# Substitutions in a minibinder against a beta/gamma crystallin domain protein

The target is a beta/gamma crystallin 'Greek key' domain-containing protein from Clupeocephala.

Target sequence: MSSKIIFYEDRNFQGRYYECDTDCPDMHPHFSRCNSIKVESGCWVLYEKPNYSGYQYVLTRGEYADYQRWMGYNDTIRSCRTFSYTSEGPYRIRIYERPNFQGQMMEFSDDCESVQDHFRSRDIYSCNVMDGYWTLYEHPGYRGRQYFMKPGEYRKFSDWGATCASTGSFRRITDF

Starting binder: MSGKLTPKQRLLEELEEILNDEYMKVYKAYNVFVEKFQKEGDEEMKRKFKRFMSENFFDPFYKFMKSLKKFFK

Here is the predicted structure of the unmutated complex.
Amino acid sequence: MSSKIIFYEDRNFQGRYYECDTDCPDMHPHFSRCNSIKVESGCWVLYEKPNYSGYQYVLTRGEYADYQRWMGYNDTIRSCRTFSYTSEGPYRIRIYERPNFQGQMMEFSDDCESVQDHFRSRDIYSCNVMDGYWTLYEHPGYRGRQYFMKPGEYRKFSDWGATCASTGSFRRITDF
Amino acid sequence: MSGKLTPKQRLLEELEEILNDEYMKVYKAYNVFVEKFQKEGDEEMKRKFKRFMSENFFDPFYKFMKSLKKFFK
């Protein structure tokens, strides 16, 4: 089980590149901008700022020809982490209307493209990831800010790095 | 012919690419202003702005894109 990612300074896999197979808390020494990426293996969480902070981008195996392909709004990537998880399932996540697992609850074992079609709120204040890795998205259709979720309890939205409770969609992280 | 895109599917993909490019412009502007409210510590305006954009742009855009796929079926 190994992880490998290649960062390119220019779009369409052009320009200076840097190969990485481990967590990197500061990408600054390696390149100044990132406009395309190839993920050869593993699940990678990319961060806008050093030390795993700022915007998060969850990438799995594939080619990302420009930063819009990972829903980035600029070419800034300053840290990254890798996760090697090969569970075939099950996937289970519970979302809650209020902090500390209070209020309306719904459990999902599959992707949710539009939270408000199933949940009476467009806000999720706490979440229990029982099985599998998931990505939460600010907007429906797997758009907007992303938050990487591993099994565990998230008693408030700041526990997954969010600054507000808005969650429009979420999906399983598979094929890594 | 199920392994490759039909002419209608190719047109749909082209239109989706154009629309997603325009979406990204709005999304970038949205994030700029969210950051401005955050830096100023105006949590009320940040919350109101996010809600406004969700109700008036992001949610309708998602529904529009779903309808567009159905139109090209």

All structures here are predicted, and effects on binding are computed from them rather than measured.

## Y23N and D59Y

The starting binder is our first reference. Its Y23, on helix 1, rests against target M71 and R143, while D59, on helix 2, hydrogen-bonds to target Q116 and forms a salt bridge with R122. Together, Y23N and D59Y are predicted to be strongly deleterious. The mutant cannot be placed reliably on the target, and either lost packing or the lost charge pair could be responsible.

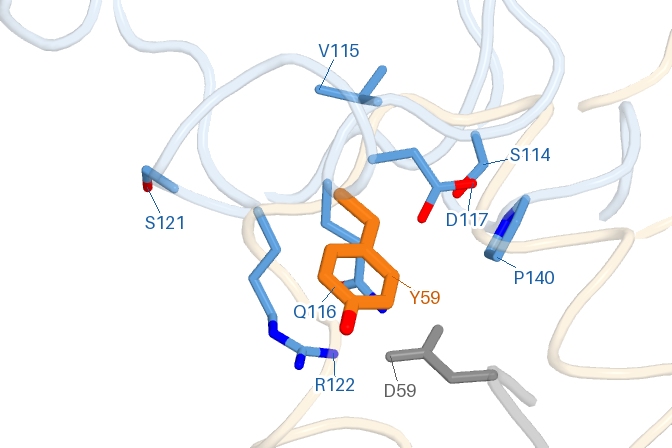
D59Y overlaid on the reference pose, with the old side chain gray, the new one orange and target residues, including Q116 and R122, blue. Only one of the repeated predictions is pictured each time, with dashes for its possible hydrogen bonds; the text counts only contacts that most of the models share.

## S54T and D59Y

D59Y again removes the partner of target Q116 and R122, now alongside S54T on helix 2, where serine grazes target R122 and H139. Predicted binding is stronger, and this mutant becomes the reference.

Binder Y59 lies against target Q116, D117 and P140 and hydrogen-bonds to D117, while T54 remains peripheral. Binder E55 takes over the salt bridge to target R122, so the design plausibly gains aromatic packing while keeping a charge pair. Suspicion for the previous result now falls on Y23N.

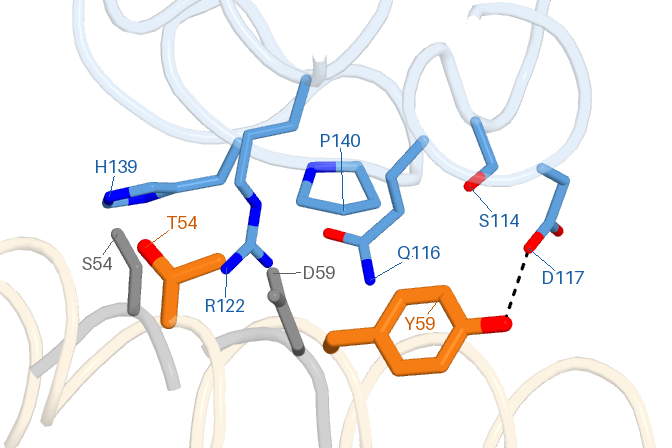
S54T and D59Y beside target Q116, D117, R122 and P140.

## Y23Q and K50L

Y23Q removes the ring lying on target M71 and R143. K50L replaces a helix 2 lysine that pairs with target E138 and touches C164. The modelled interface deteriorates sharply, leaving no dependable pose. Both mutants with an amide at binder position 23 have fared badly, suggesting that the ring matters, although losing the lysine's charge may also contribute.

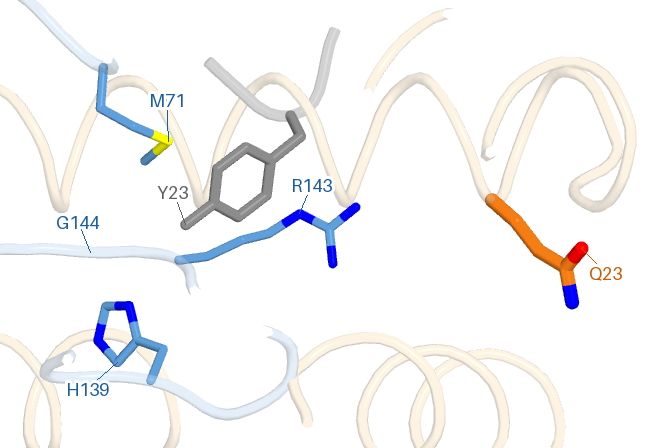
Y23Q overlaid on the reference pose, near target M71 and R143.

## R51L and Y62R

On helix 2, R51L removes a positive charge near target R122. Y62R replaces a tyrosine that hydrogen-bonds to target E113 and covers E113, S114, P140 and G141. The pair is computed to be highly unfavorable, and no clear binding mode emerges. Flexible arginine is probably a poor substitute for a ring spanning two loops, but neither substitution is isolated here.

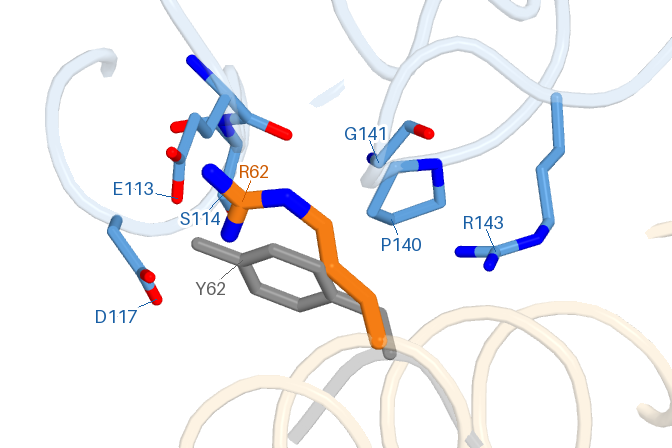
Y62R overlaid on the reference pose, near target E113, S114, P140 and G141.

## M24F and E55Y

Binder M24, on helix 1, contacts target Q68 and M71, and binder E55 pairs with target R122. With M24F and E55Y, predicted binding is about the same, so the reference stays. The phenylalanine also reaches target Y67, and binder D21 gains a hydrogen bond to target Q68, but the new tyrosine finds no lasting partner. These gains may offset the lost salt bridge.

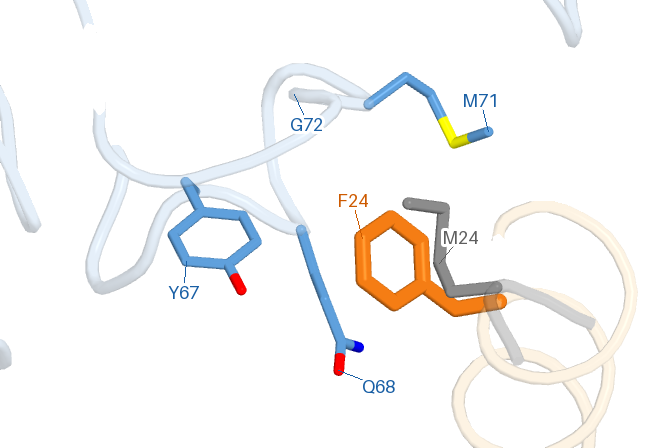
M24F beside target Y67, Q68 and M71.

## Y27F and F58D

Binder Y27, on helix 1, lies against target H139 and G144 and hydrogen-bonds to the R145 backbone. Binder F58, on helix 2, also meets H139. Combining Y27F with F58D makes predicted binding much weaker.

F27 still packs but lacks the hydrogen-bonding hydroxyl, and D58 still touches target H139. Binder Y30 loses target E138 and hydrogen-bonds to H139 instead, while binder M24 loses target Q68. One likely cost is stripping water from a carboxylate placed where a nonpolar ring sat.

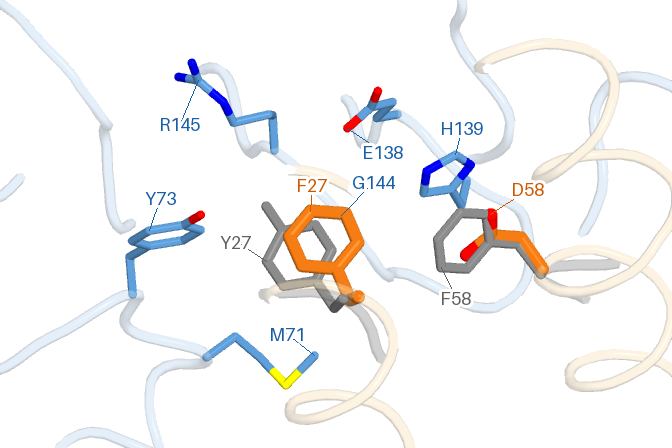
Y27F and F58D around target E138, H139, G144 and R145.

## F61Y

F61Y adds a hydroxyl to a helix 2 ring resting on target R143. It is predicted to be neutral and is not kept. The tyrosine preserves that packing, although binder N20 loses its hydrogen bond to the same arginine. Either ring seems adequate here.

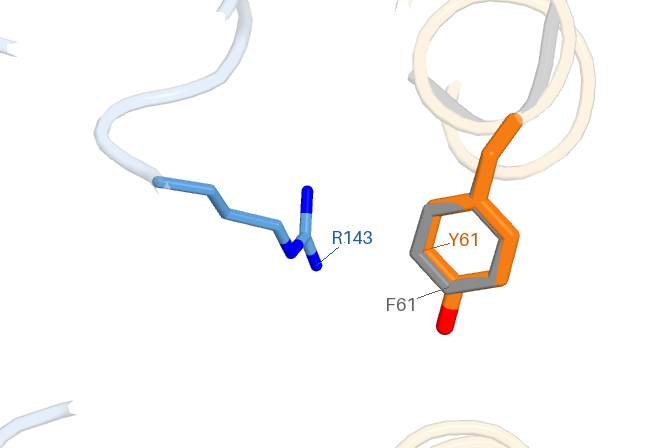
F61Y beside target R143.

## E17D

E17D shortens a helix 1 side chain that forms a salt bridge with target R69. Predicted binding hardly changes, and the reference stands. The aspartate makes no persistent contact, suggesting that this bridge contributes little, as is common for charge pairs exposed to water.

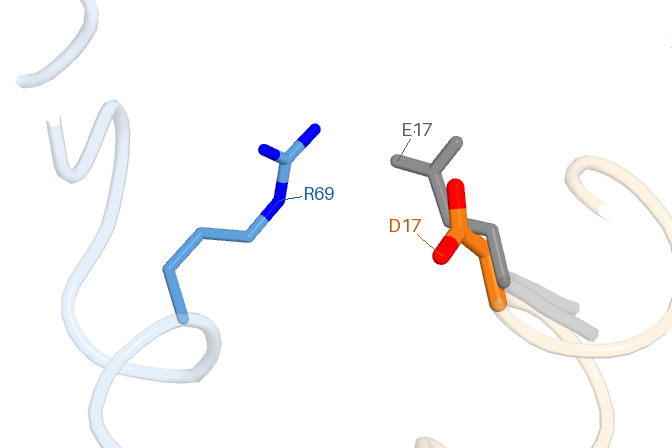
E17D near target R69.

## T54Q and F58S

T54Q lengthens a binder residue that brushes target Q116, R122 and H139, while F58S removes the ring against H139. The modelled interface deteriorates. Q54 makes only glancing contacts, S58 still meets target H139, and binder Y23 gains a hydrogen bond to that histidine. Serine's smaller nonpolar surface could explain the loss, which would fit the F58D mutant, though each carries a second substitution.

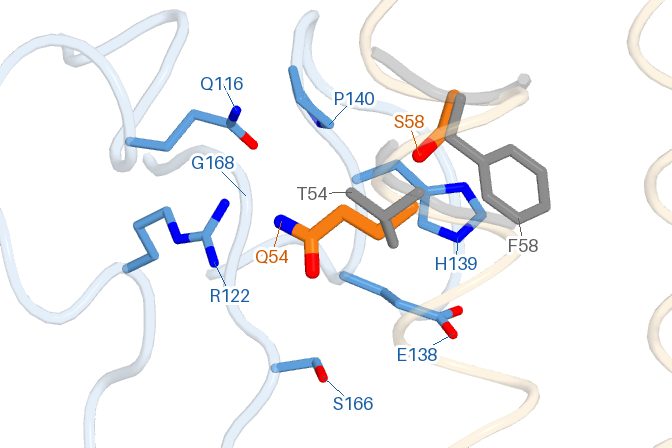
T54Q and F58S near target Q116, R122, E138 and H139.

## N20Y and Y27K

On helix 1, N20Y replaces a hydrogen-bond partner of target R143, and Y27K replaces the tyrosine contacting target H139, G144 and R145. This mutant is predicted to be severely deleterious. With no trustworthy pose, any explanation is tentative: lysine may be repelled by the target's nearby arginines, or tyrosine may be too bulky at position 20.

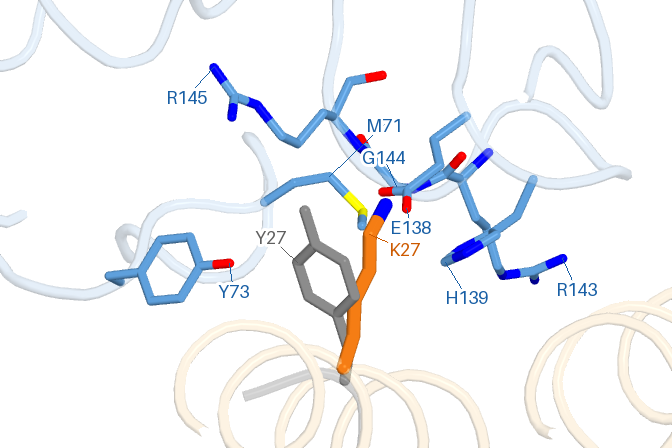
Y27K overlaid on the reference pose, near target H139, R143 and R145.

## R51W

Binder R51 sits near the like-charged target R122. R51W is computed to be neutral, so the reference keeps its arginine. The tryptophan only skims R122, and relieving the repulsion apparently gains little. This tolerance makes Y62R the likelier cause of the loss when it is paired with R51L.

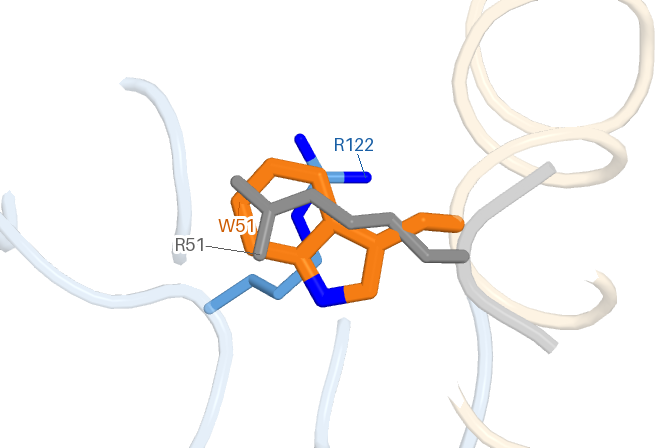
R51W beside target R122.

## E17D and D21A

Binder E17 and D21, a turn apart on helix 1, both form salt bridges with target R69. With E17D and D21A, the modelled interface improves, and both are carried forward.

D17 now pairs with target R69 and makes a backbone hydrogen bond with Q68, which A21 lightly brushes. Binder Y23 and Y27 gain hydrogen bonds to target H139 and E138, respectively. Meanwhile, binder M24 leaves target Q68 and M71, and binder Y30 loses its hydrogen bond to target E138. Since E17D alone is neutral, D21A makes the difference in this background, perhaps by letting the helix settle differently.

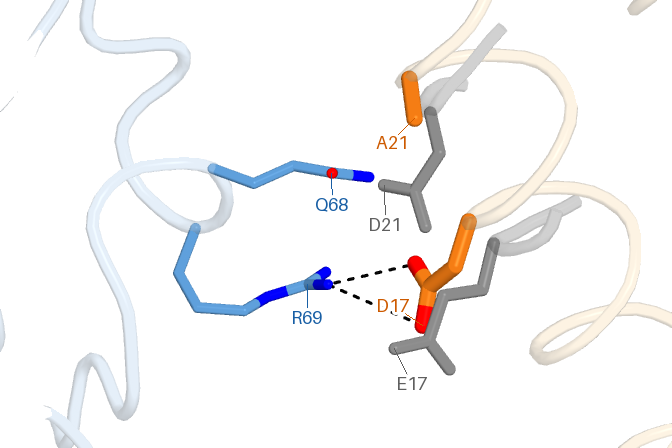
E17D and D21A beside target Q68 and R69.

## Y27D

Binder Y27 now lies against target Y73, H139 and G144, with hydrogen bonds to E138 and the R145 backbone. Y27D exchanges this ring for a short acid. The substitution is predicted to be beneficial and gives the new reference.

D27 hydrogen-bonds to target Y73 and H139 while still resting on Y73. Binder Y30 and K50 regain their polar bonds to target E138, and Y30 packs against target H139, although binder Y23 loses contacts with target M71, H139 and G144. A compact hydrogen-bond acceptor seems to suit this polar site, possibly leaving its neighbors more room to engage.

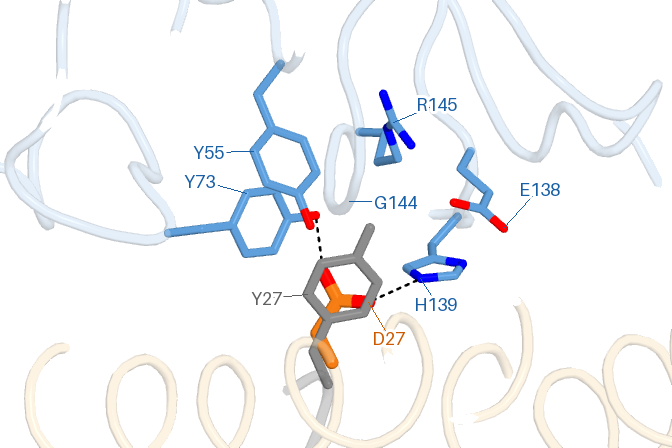
Y27D among target Y73, E138, H139 and R145.

## N31Q and F33V

On helix 1, N31 only grazes target Y55, Y73, E138 and R145, and F33 has no regular target contact. N31Q with F33V leaves predicted binding essentially unchanged, and neither is kept. Q31 reaches target Y73 and R145 and hydrogen-bonds to E138, while V33 stays unengaged. Binder D27 now lies near target E138, and repulsion between the acids may cancel the gain.

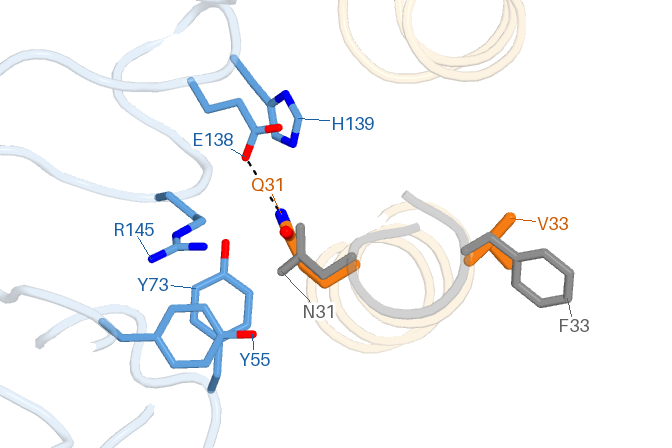
N31Q and F33V, shown with target Y73, E138 and R145.

## N31H and M45K

N31H replaces the same loosely engaged asparagine, and M45K changes a helix 2 residue with no stable target partner. The pair is predicted to be neutral, so the reference holds. H31 meets target Y73, E138 and R145 and hydrogen-bonds to E138, while K45 finds no partner. However, E138 loses its polar bonds to binder Y30 and K50 and sits close to binder D27, so the mutant appears merely to trade interactions.

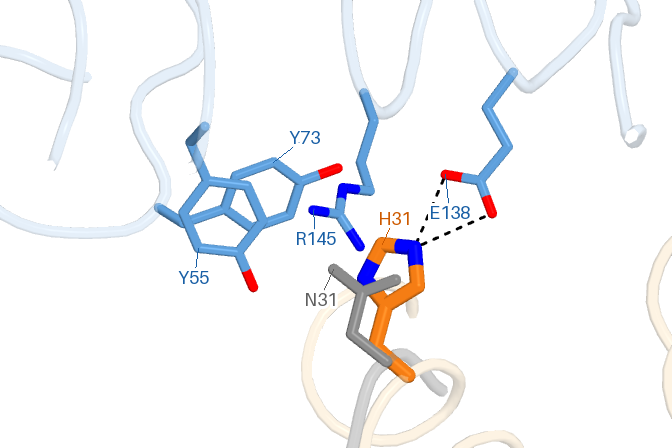
N31H beside target Y73, E138 and R145.

## F58Y and Y59R

F58Y adds a hydroxyl to the binder ring on target H139, and Y59R replaces the tyrosine covering target Q116, D117 and P140. The combination is computed to be unfavorable. Y58 keeps its contact. R59 hydrogen-bonds to target S114 and Q116 and forms a salt bridge with D117, but no longer rests on P140. The new polar bonds may not repay the lost ring packing, or position 58 may disfavor added polarity.

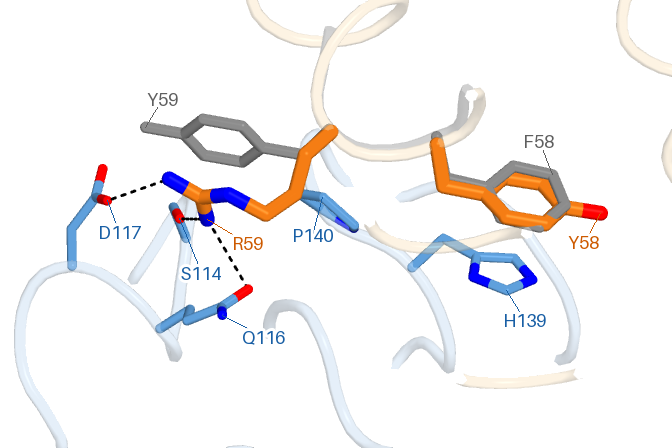
F58Y and Y59R near target Q116, D117, H139 and P140.

## What the target wants from a binder

The best design carries E17D, D21A, Y27D, S54T and D59Y, and its predicted binding is much stronger than that of the starting binder.

Final sequence: MSGKLTPKQRLLEELEDILNAEYMKVDKAYNVFVEKFQKEGDEEMKRKFKRFMTENFFYPFYKFMKSLKKFFK

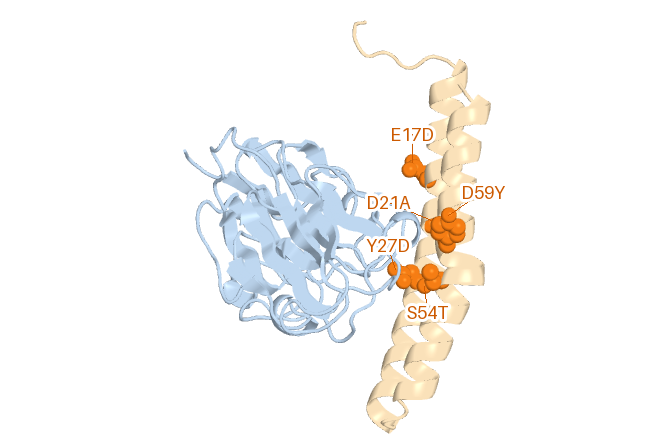
The final complex, with the target pale blue, the binder pale orange and side chains that differ from the start as orange spheres.

The predictions favor aromatic side chains around the target's E138 to R145 loop. Binder Y23 and F61 rest on target R143, binder Y30 and F58 on target H139, and binder Y59 and Y62 on target P140. The last two also hydrogen-bond to target D117 and E113, respectively. Support for these rings comes mostly from contacts and paired substitutions, so their individual contributions remain uncertain.

Among polar residues, the predictions favor aspartate at binder position 27, bridging target Y73 and H139, and D17 facing target R69 when a small alanine occupies position 21. Binder K50, E55 and K66 complement target E138, R122 and E113, respectively, and binder N20 hydrogen-bonds to target R143. Binder positions 24, 31 and 51 tolerate the replacements tried, without a clear gain.

The modelled results argue against amides at binder position 23, polar residues at 58, and positive charges at 27, 59 or 62, though each occurs only alongside another substitution. Extra hydrogen bonds are expected to offer little when they displace existing ones or cost aromatic packing.